Side-chain variants of a minibinder against a DUF1990 domain-containing protein

Target, a DUF1990 domain-containing protein: MTDLTYPEVGATGGELPAGYHHVRTERVIGRGRERFEGCCDELLSGAVQRRAGADVSASDEPFRTGTEVRMRLRIGPLSFIAPCRVVWAERSADRCGFAYGTLPGHPERGEERFELRLDPSGDVVFRIVAFSASARWFTRLGGPLGRLVQARMTRRYLAAFD

Starting minibinder, 91 residues: SEEEEDREEVMRLAYQAYERYLRTGTEKAIWPFVGSLRAALLFSPYASEEDKAFVRRLAQKEELSEEDRERLVEIFDRLAESDPIFAKFAQ

Co-folded model of the target and the binder:
Amino acid sequence: MTDLTYPEVGATGGELPAGYHHVRTERVIGRGRERFEGCCDELLSGAVQRRAGADVSASDEPFRTGTEVRMRLRIGPLSFIAPCRVVWAERSADRCGFAYGTLPGHPERGEERFELRLDPSGDVVFRIVAFSASARWFTRLGGPLGRLVQARMTRRYLAAFD
Amino acid sequence: SEEEEDREEVMRLAYQAYERYLRTGTEKAIWPFVGSLRAALLFSPYASEEDKAFVRRLAQKEELSEEDRERLVEIFDRLAESDPIFAKFAQ
């Protein structure tokens, strides 16, 4: 993990580090075991990112720790290459998710975590947790643009199971 | 639409960066203006290819000359006069 562009590897699983922009958001996307298992299959295959409009190239499916995920993100005329590595992945009876962190070349530095859970209520809940800041080479030209891009992408991700 | 929302927000960011630069004149204000104007030119059907190319070249420089800074302002002014979206930001 020596080439990740941030030191707080795995921090999306706990308290988010100071000095970054934070995202914590979730929504109910359905109910029951069948919905949960199907969404887990889709999540770990990169469907969330692809439905958000990214071209995704992954070294492995299903995603697991060490999977390299290279994405081209598009927002209107803007296009960004976003190289990442999966730093955590899990699938159990009532939880499923992965987190990936940024590699050199990414316009941001940080980590983003995508989780599904099957609550005792029967709800299937999709959760996104992230921390990010602009990469040094990108900072000079526009931190606010990066936050716009992240906000847009987060909304697309949350809608991926609609 | 998502595209219309993104275009509007990009233009608003460029307008805000322009105003901050005009008010302060600082190095810390000029670079966000360069970056946001570059994005605004890409999102505008009214932007000339010449202006897009000029601002792209400025973004690659270490420092901007006074002539560069004056032309940057002229490019924004031309964009704001030609693209009707900027009427939303006038107050």

The target site combines a helical nonpolar patch (Leu141, Pro144, Leu145, Leu148) with the neighbouring Ile75, Gly76, Pro77 and Leu78. Arg140 lies at one end of the patch, and Arg152 and Arg156 at the other. All structures and binding outcomes here are computed, and none is an experimental measurement. Each step mutates the binder and is compared with the running best, initially the starting design.

Step 1. Glutamate 2 to aspartate, in helix 1, weakens predicted binding. Glu2 forms salt bridges with target Arg152 and Arg156 and a backbone hydrogen bond to Arg152. Asp2 keeps the Arg152 bridge but loses the hydrogen bond and Arg156, probably through its shorter reach.

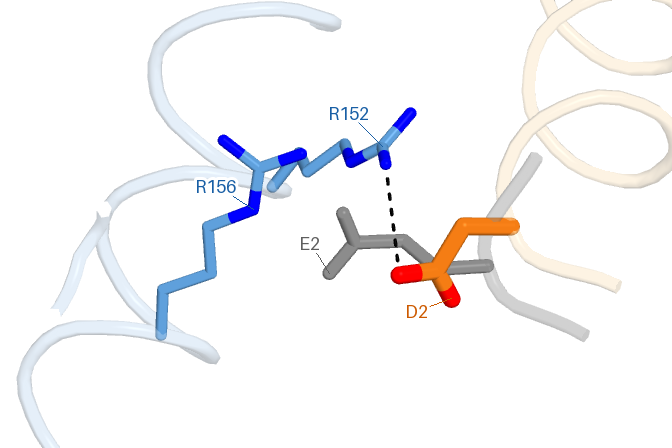
Glutamate 2 to aspartate beside target Arg152 and Arg156, with the old side chain gray, the new one orange and target residues blue. Dashes in these pictures mark polar contacts in a single prediction; the text follows the consensus of the predictions, so the two can differ.

Step 2. Alanine 17 to methionine, in helix 1, is predicted to be tolerated, without benefit, and is not kept. Neither residue contacts the target consistently. Binder Glu9 gains a salt bridge with target Arg155 and binder Leu13 reaches target Leu145, to no evident effect.

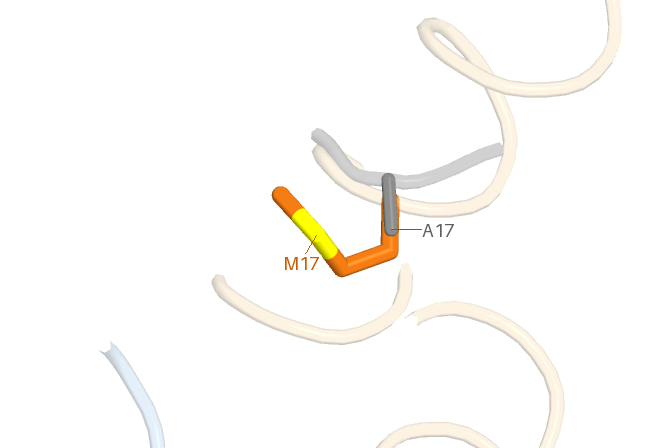
Alanine 17 to methionine, with no target residue close enough to draw.

Step 3. Glutamate 9 to alanine, in helix 1, is expected to enhance affinity and enters the running best. Both residues rest against target Leu148, so the likely benefit is that a small nonpolar group suits this leucine better than a charged one.

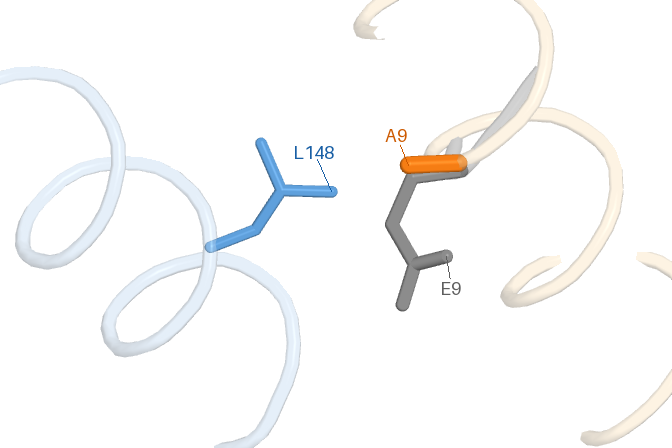
Glutamate 9 to alanine beside target Leu148.

Step 4. Glycine 35 to methionine with phenylalanine 43 to alanine, both in helix 2, is predicted to be severely damaging. Beforehand, Gly35 grazes target Leu141 and Phe43 covers target Pro77 and Leu78; the variant cannot be placed reliably. Crowding at 35, loss of the ring at 43, or both could be responsible.

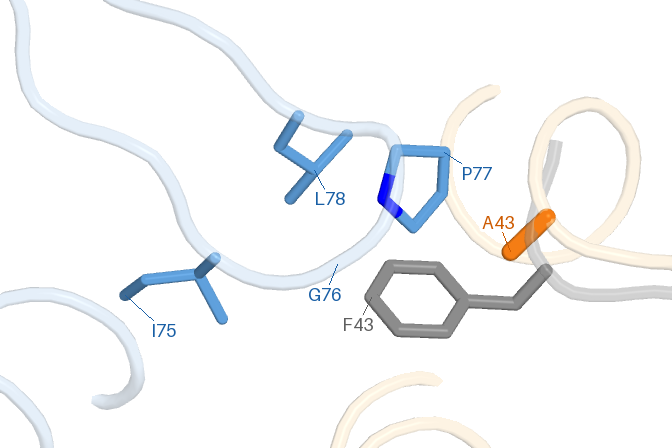
Phenylalanine 43 to alanine, overlaid on the earlier design's pose, with target Ile75, Gly76, Pro77 and Leu78.

Step 5. Alanine 17 to methionine, now alongside Ala9, leaves predicted binding about the same and is not kept. Unlike alanine, Met17 reaches target Pro144, and binder Glu2, Leu13 and Trp31 also gain contacts. Added contact alone evidently does not ensure a gain.

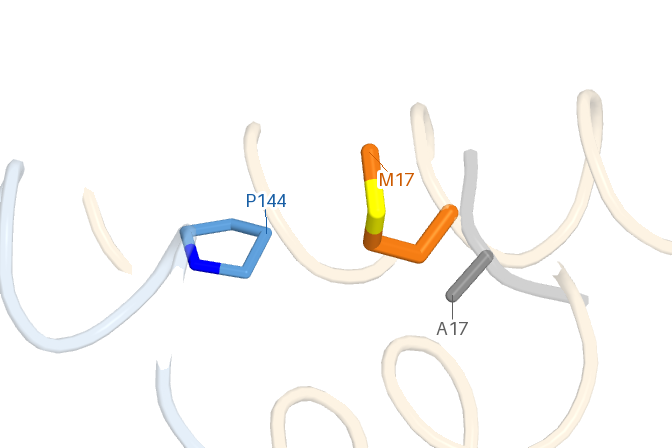
Alanine 17 to methionine beside target Pro144.

Step 6. With alanine 17 to methionine and, in helix 3, alanine 59 to lysine, the modelled interaction gets stronger, and both are carried forward. Met17 brushes target Pro144, while Lys59 keeps alanine's contact with target Leu141 and backbone hydrogen bond to target Arg140. Binder Leu13 and Val34 gain target Leu145 and Leu141, respectively. Since Met17 alone is neutral, Lys59 appears to matter, alone or with it, though its unchanged contacts do not show why.

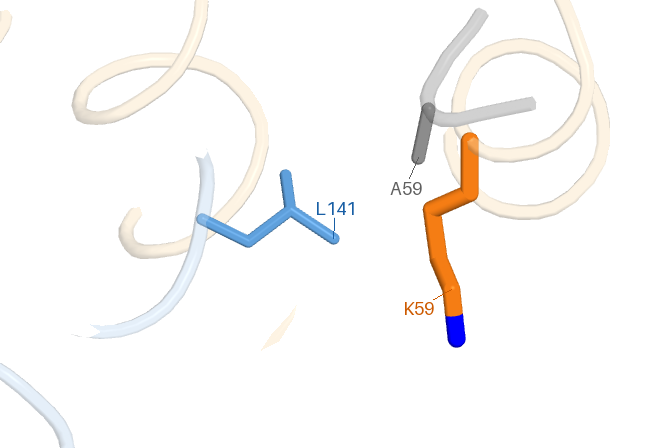
Alanine 59 to lysine beside target Leu141.

Step 7. Glutamate 2 to tyrosine with phenylalanine 43 to isoleucine is expected to reduce affinity greatly. In the running best, Glu2 pairs with target Arg152 and Arg156, and Phe43 spans target Ile75 through Leu78. The variant has no dependable binding geometry, and losing the charge cannot be separated from losing the ring.

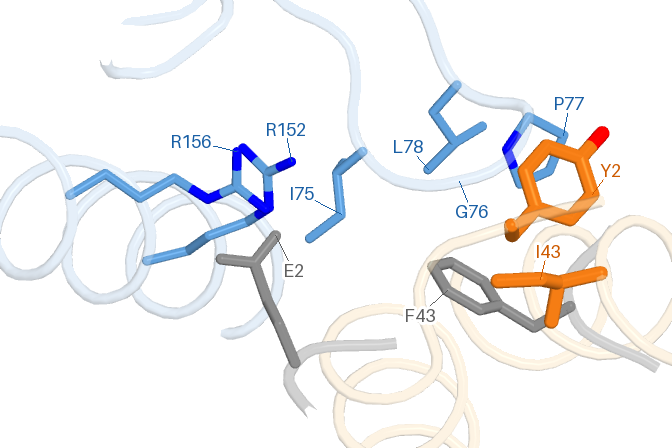
Phenylalanine 43 to isoleucine and glutamate 2 to tyrosine, with target Ile75 through Leu78, Arg152 and Arg156.

Step 8. Leucine 13 to phenylalanine in helix 1, with proline 32 to tyrosine in helix 2, makes predicted binding much weaker. Leu13 sits against target Pro144, Leu145 and Leu148, whereas Phe13 retains only Pro144. Position 32 shifts from grazing target Arg140 to touching Pro144, and binder Val34 loses target Leu141. Either new ring may be too bulky for a close fit.

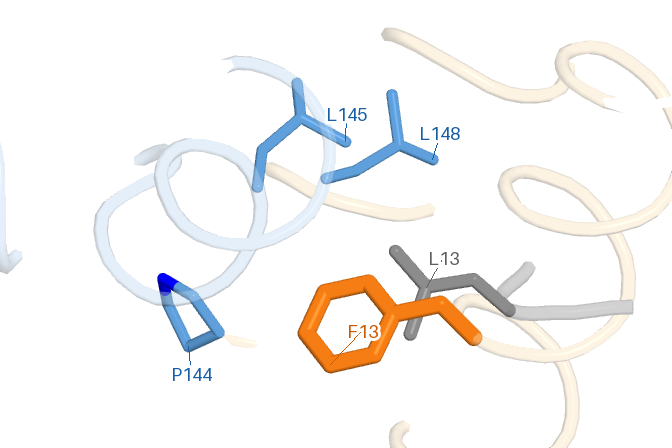
Leucine 13 to phenylalanine with target Pro144, Leu145 and Leu148.

Step 9. Proline 32 to aspartate is predicted to be advantageous and joins the running best. Pro32 only skims target Arg140, while Asp32 lies against target Pro144, although binder Glu2 and Glu5 lose contacts with target Arg152. Removing proline may relax helix 2, and negative charge may suit the nearby Arg140, but no salt bridge appears there.

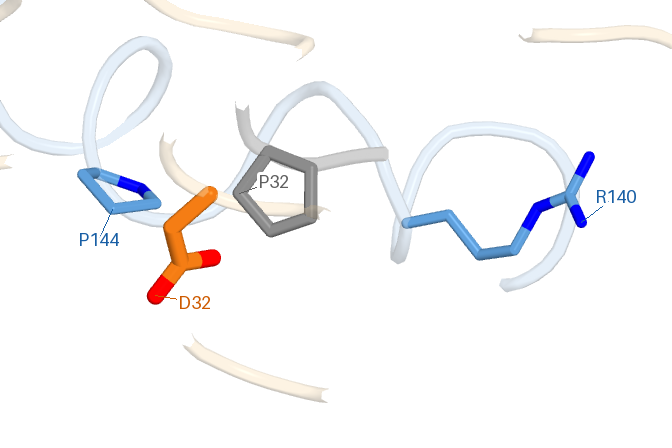
Proline 32 to aspartate with target Arg140 and Pro144.

Step 10. Aspartate 32 to threonine with alanine 39 to leucine, both in helix 2, is expected to hurt badly. Asp32 and Ala39 meet target Pro144 and Leu145, respectively, but the variant's position on the target is uncertain. Leucine may overfill the space at 39, though neither mutation is tested alone.

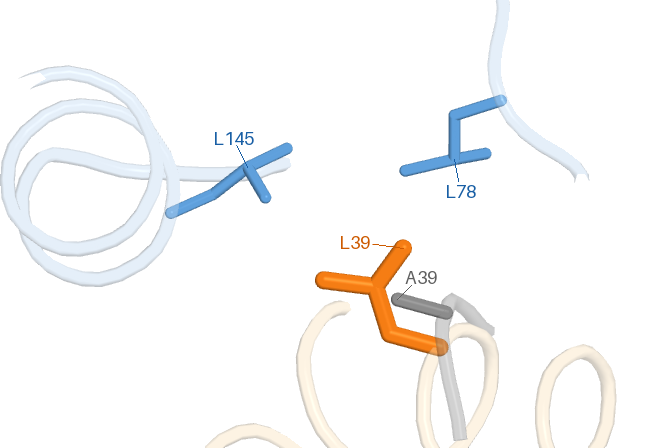
Alanine 39 to leucine with target Leu78 and Leu145.

Step 11. Aspartate 6 to glutamate, in helix 1, weakens the modelled interaction. Glu6 preserves aspartate's contact with target Ile75 and salt bridge with target Arg152, and adds a bridge to target Arg156. Binder Val34 loses target Leu141, however, so the longer side chain may shift the binder at a cost the extra bridge does not repay.

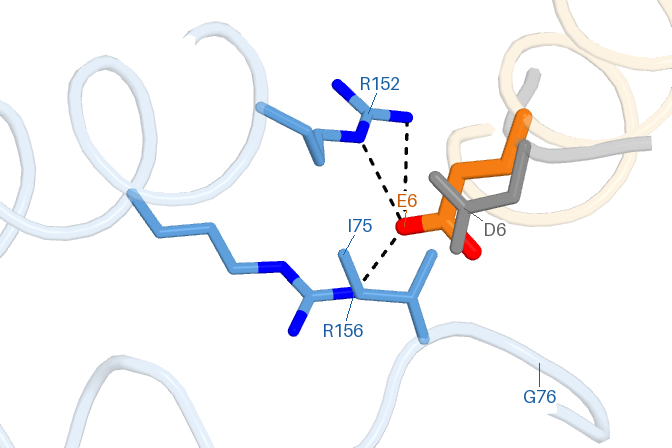
Aspartate 6 to glutamate with target Ile75, Gly76, Arg152 and Arg156.

Step 12. Glycine 25 to arginine, in a loop, is predicted to be neutral and is not kept. Neither residue has a lasting target contact. Binder Glu5 and Asp6 gain salt bridges elsewhere, while Asp6 loses its close packing against target Arg152.

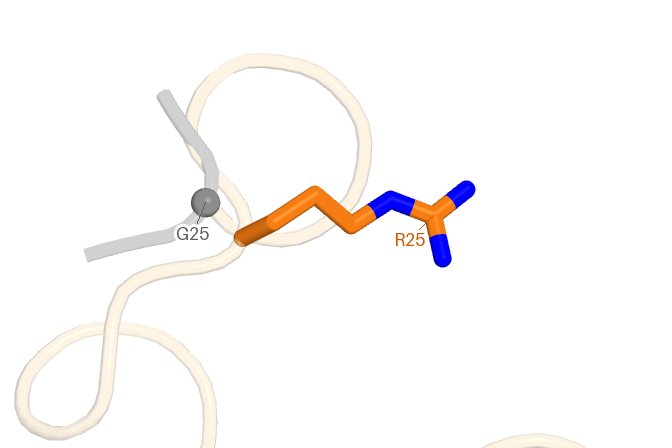
Glycine 25 to arginine, with no target residue near enough to show.

Step 13. Alanine 9 to leucine is predicted to be highly damaging. Ala9 fits against target Leu148, whereas the Leu9 variant yields no trustworthy complex. The space probably cannot accommodate a large branched side chain, even a nonpolar one.

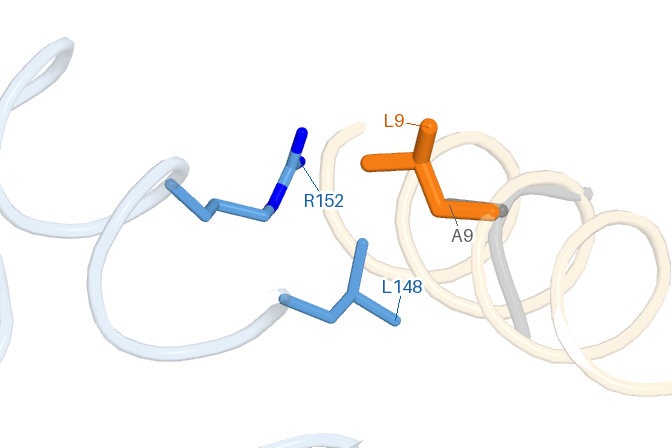
Alanine 9 to leucine with target Leu148 and Arg152.

Step 14. Phenylalanine 43 to leucine is expected to reduce affinity sharply. Leu43 still touches target Pro77 and Leu78 but gives up Ile75 and Gly76, and binder Val34 loses target Leu141. This isolated mutation suggests that the broad aromatic ring covers the segment in a way leucine cannot.

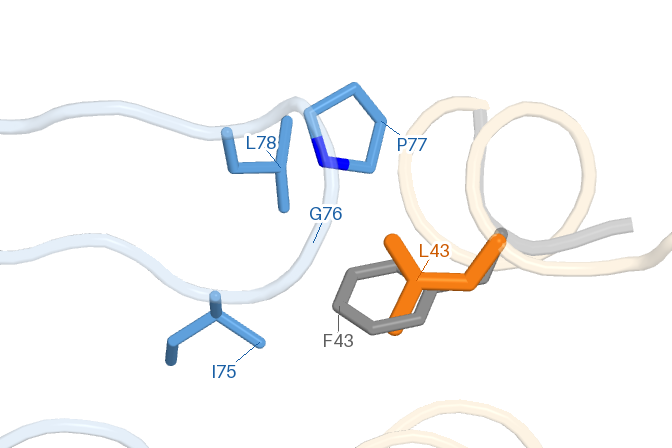
Phenylalanine 43 to leucine with target Ile75, Gly76, Pro77 and Leu78.

Step 15. After aspartate 6 to asparagine, predicted binding is far weaker. The salt bridge with target Arg152 becomes a hydrogen bond, contact with target Ile75 disappears, and binder Lys59 loses its backbone hydrogen bond to target Arg140. The side chains are similar in size, which points to charge as the cause.

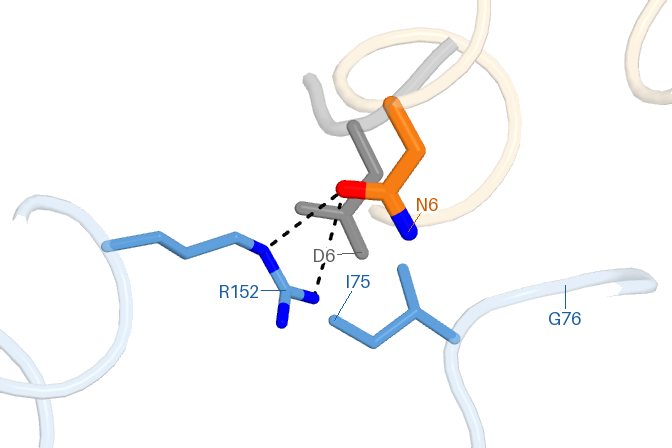
Aspartate 6 to asparagine with target Ile75, Gly76 and Arg152.

Step 16. With alanine 9 to valine and, in a loop, glutamate 62 to glutamine, the modelled interaction gets much weaker. Ala9 adjoins target Leu148 and Glu62 has only marginal contact with target Arg140; the variant cannot be positioned with confidence. Crowding by branched valine would agree with step 13, but Gln62 may contribute.

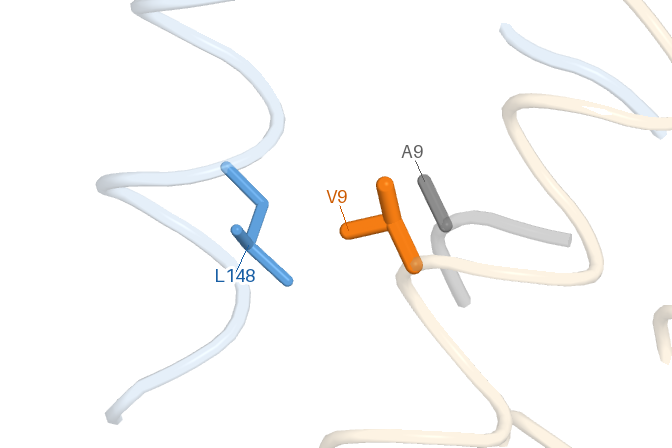
Alanine 9 to valine beside target Leu148.

Step 17. Leucine 13 to phenylalanine with aspartate 32 to serine is expected to hurt greatly. Phe13 again loses target Leu145 and Leu148, Ser32 scarcely reaches aspartate's partner, target Pro144, and binder Met17 and Val34 lose their nonpolar contacts. The resemblance to step 8 implicates Phe13, although both variants also alter position 32.

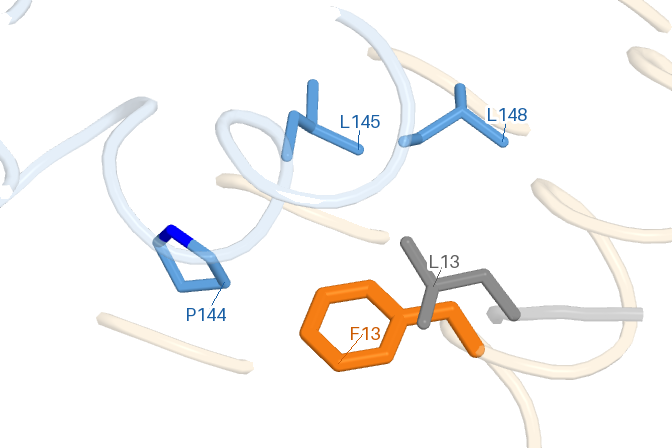
Leucine 13 to phenylalanine beside target Pro144, Leu145 and Leu148.

Step 18. Alanine 9 to glycine is expected to reduce affinity. Without the methyl group, contact with target Leu148 becomes faint, and glycine may also loosen helix 1. Contacts that binder Glu2 and Glu5 regain with target Arg152 do not compensate.

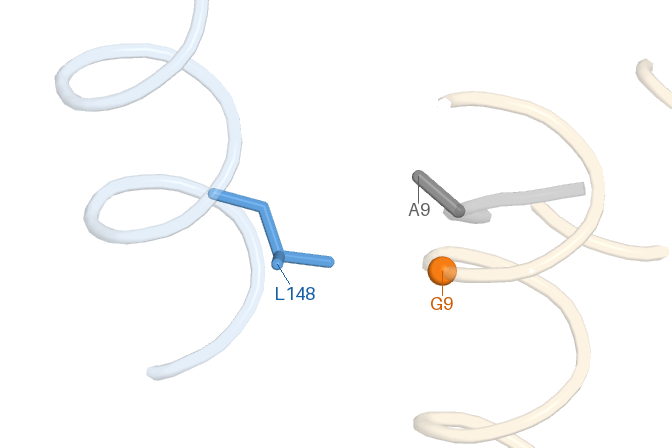
Alanine 9 to glycine beside target Leu148.

The overall best is the design from step 9, with much stronger predicted binding than the start and a confidently modelled interface. It carries glutamate 9 to alanine, alanine 17 to methionine, proline 32 to aspartate and alanine 59 to lysine.

Final sequence: SEEEEDREAVMRLAYQMYERYLRTGTEKAIWDFVGSLRAALLFSPYASEEDKAFVRRLKQKEELSEEDRERLVEIFDRLAESDPIFAKFAQ

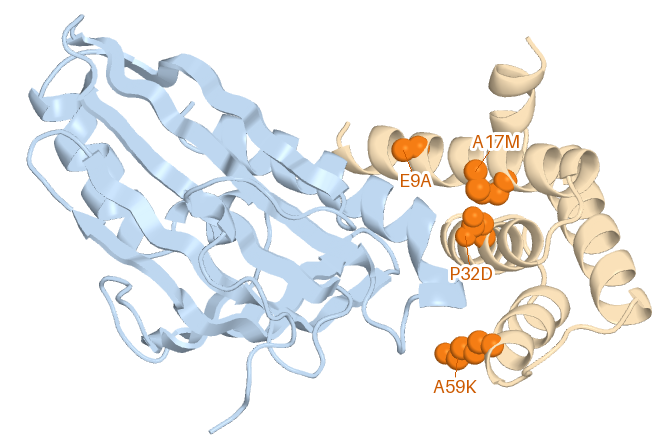
The final complex, with the target pale blue, the binder pale orange and side chains that differ from the start as orange spheres.

The predictions favor a binder that meets target Arg152 and Arg156 with acids of particular lengths: glutamate at position 2 and aspartate at 6. Against the nonpolar surface, they favor alanine at 9 facing target Leu148 and phenylalanine at 43 across target Ile75 through Leu78. Leucine at 13 and alanine at 39 also appear preferred, on evidence from paired mutations only. Toward target Arg140 and Pro144, aspartate is favored over proline at 32, and lysine at 59 is favored together with methionine at 17. Binder Trp31, Val34, Leu42 and Lys61 complete the interface but are untested.

The models disfavor shortening the acid at 2, lengthening or neutralizing it at 6, placing glutamate, glycine or branched bulk at 9, removing the ring at 43 and, probably, adding one at 13. Matching side-chain size and charge to each part of this site appears to matter more than simply adding contacts.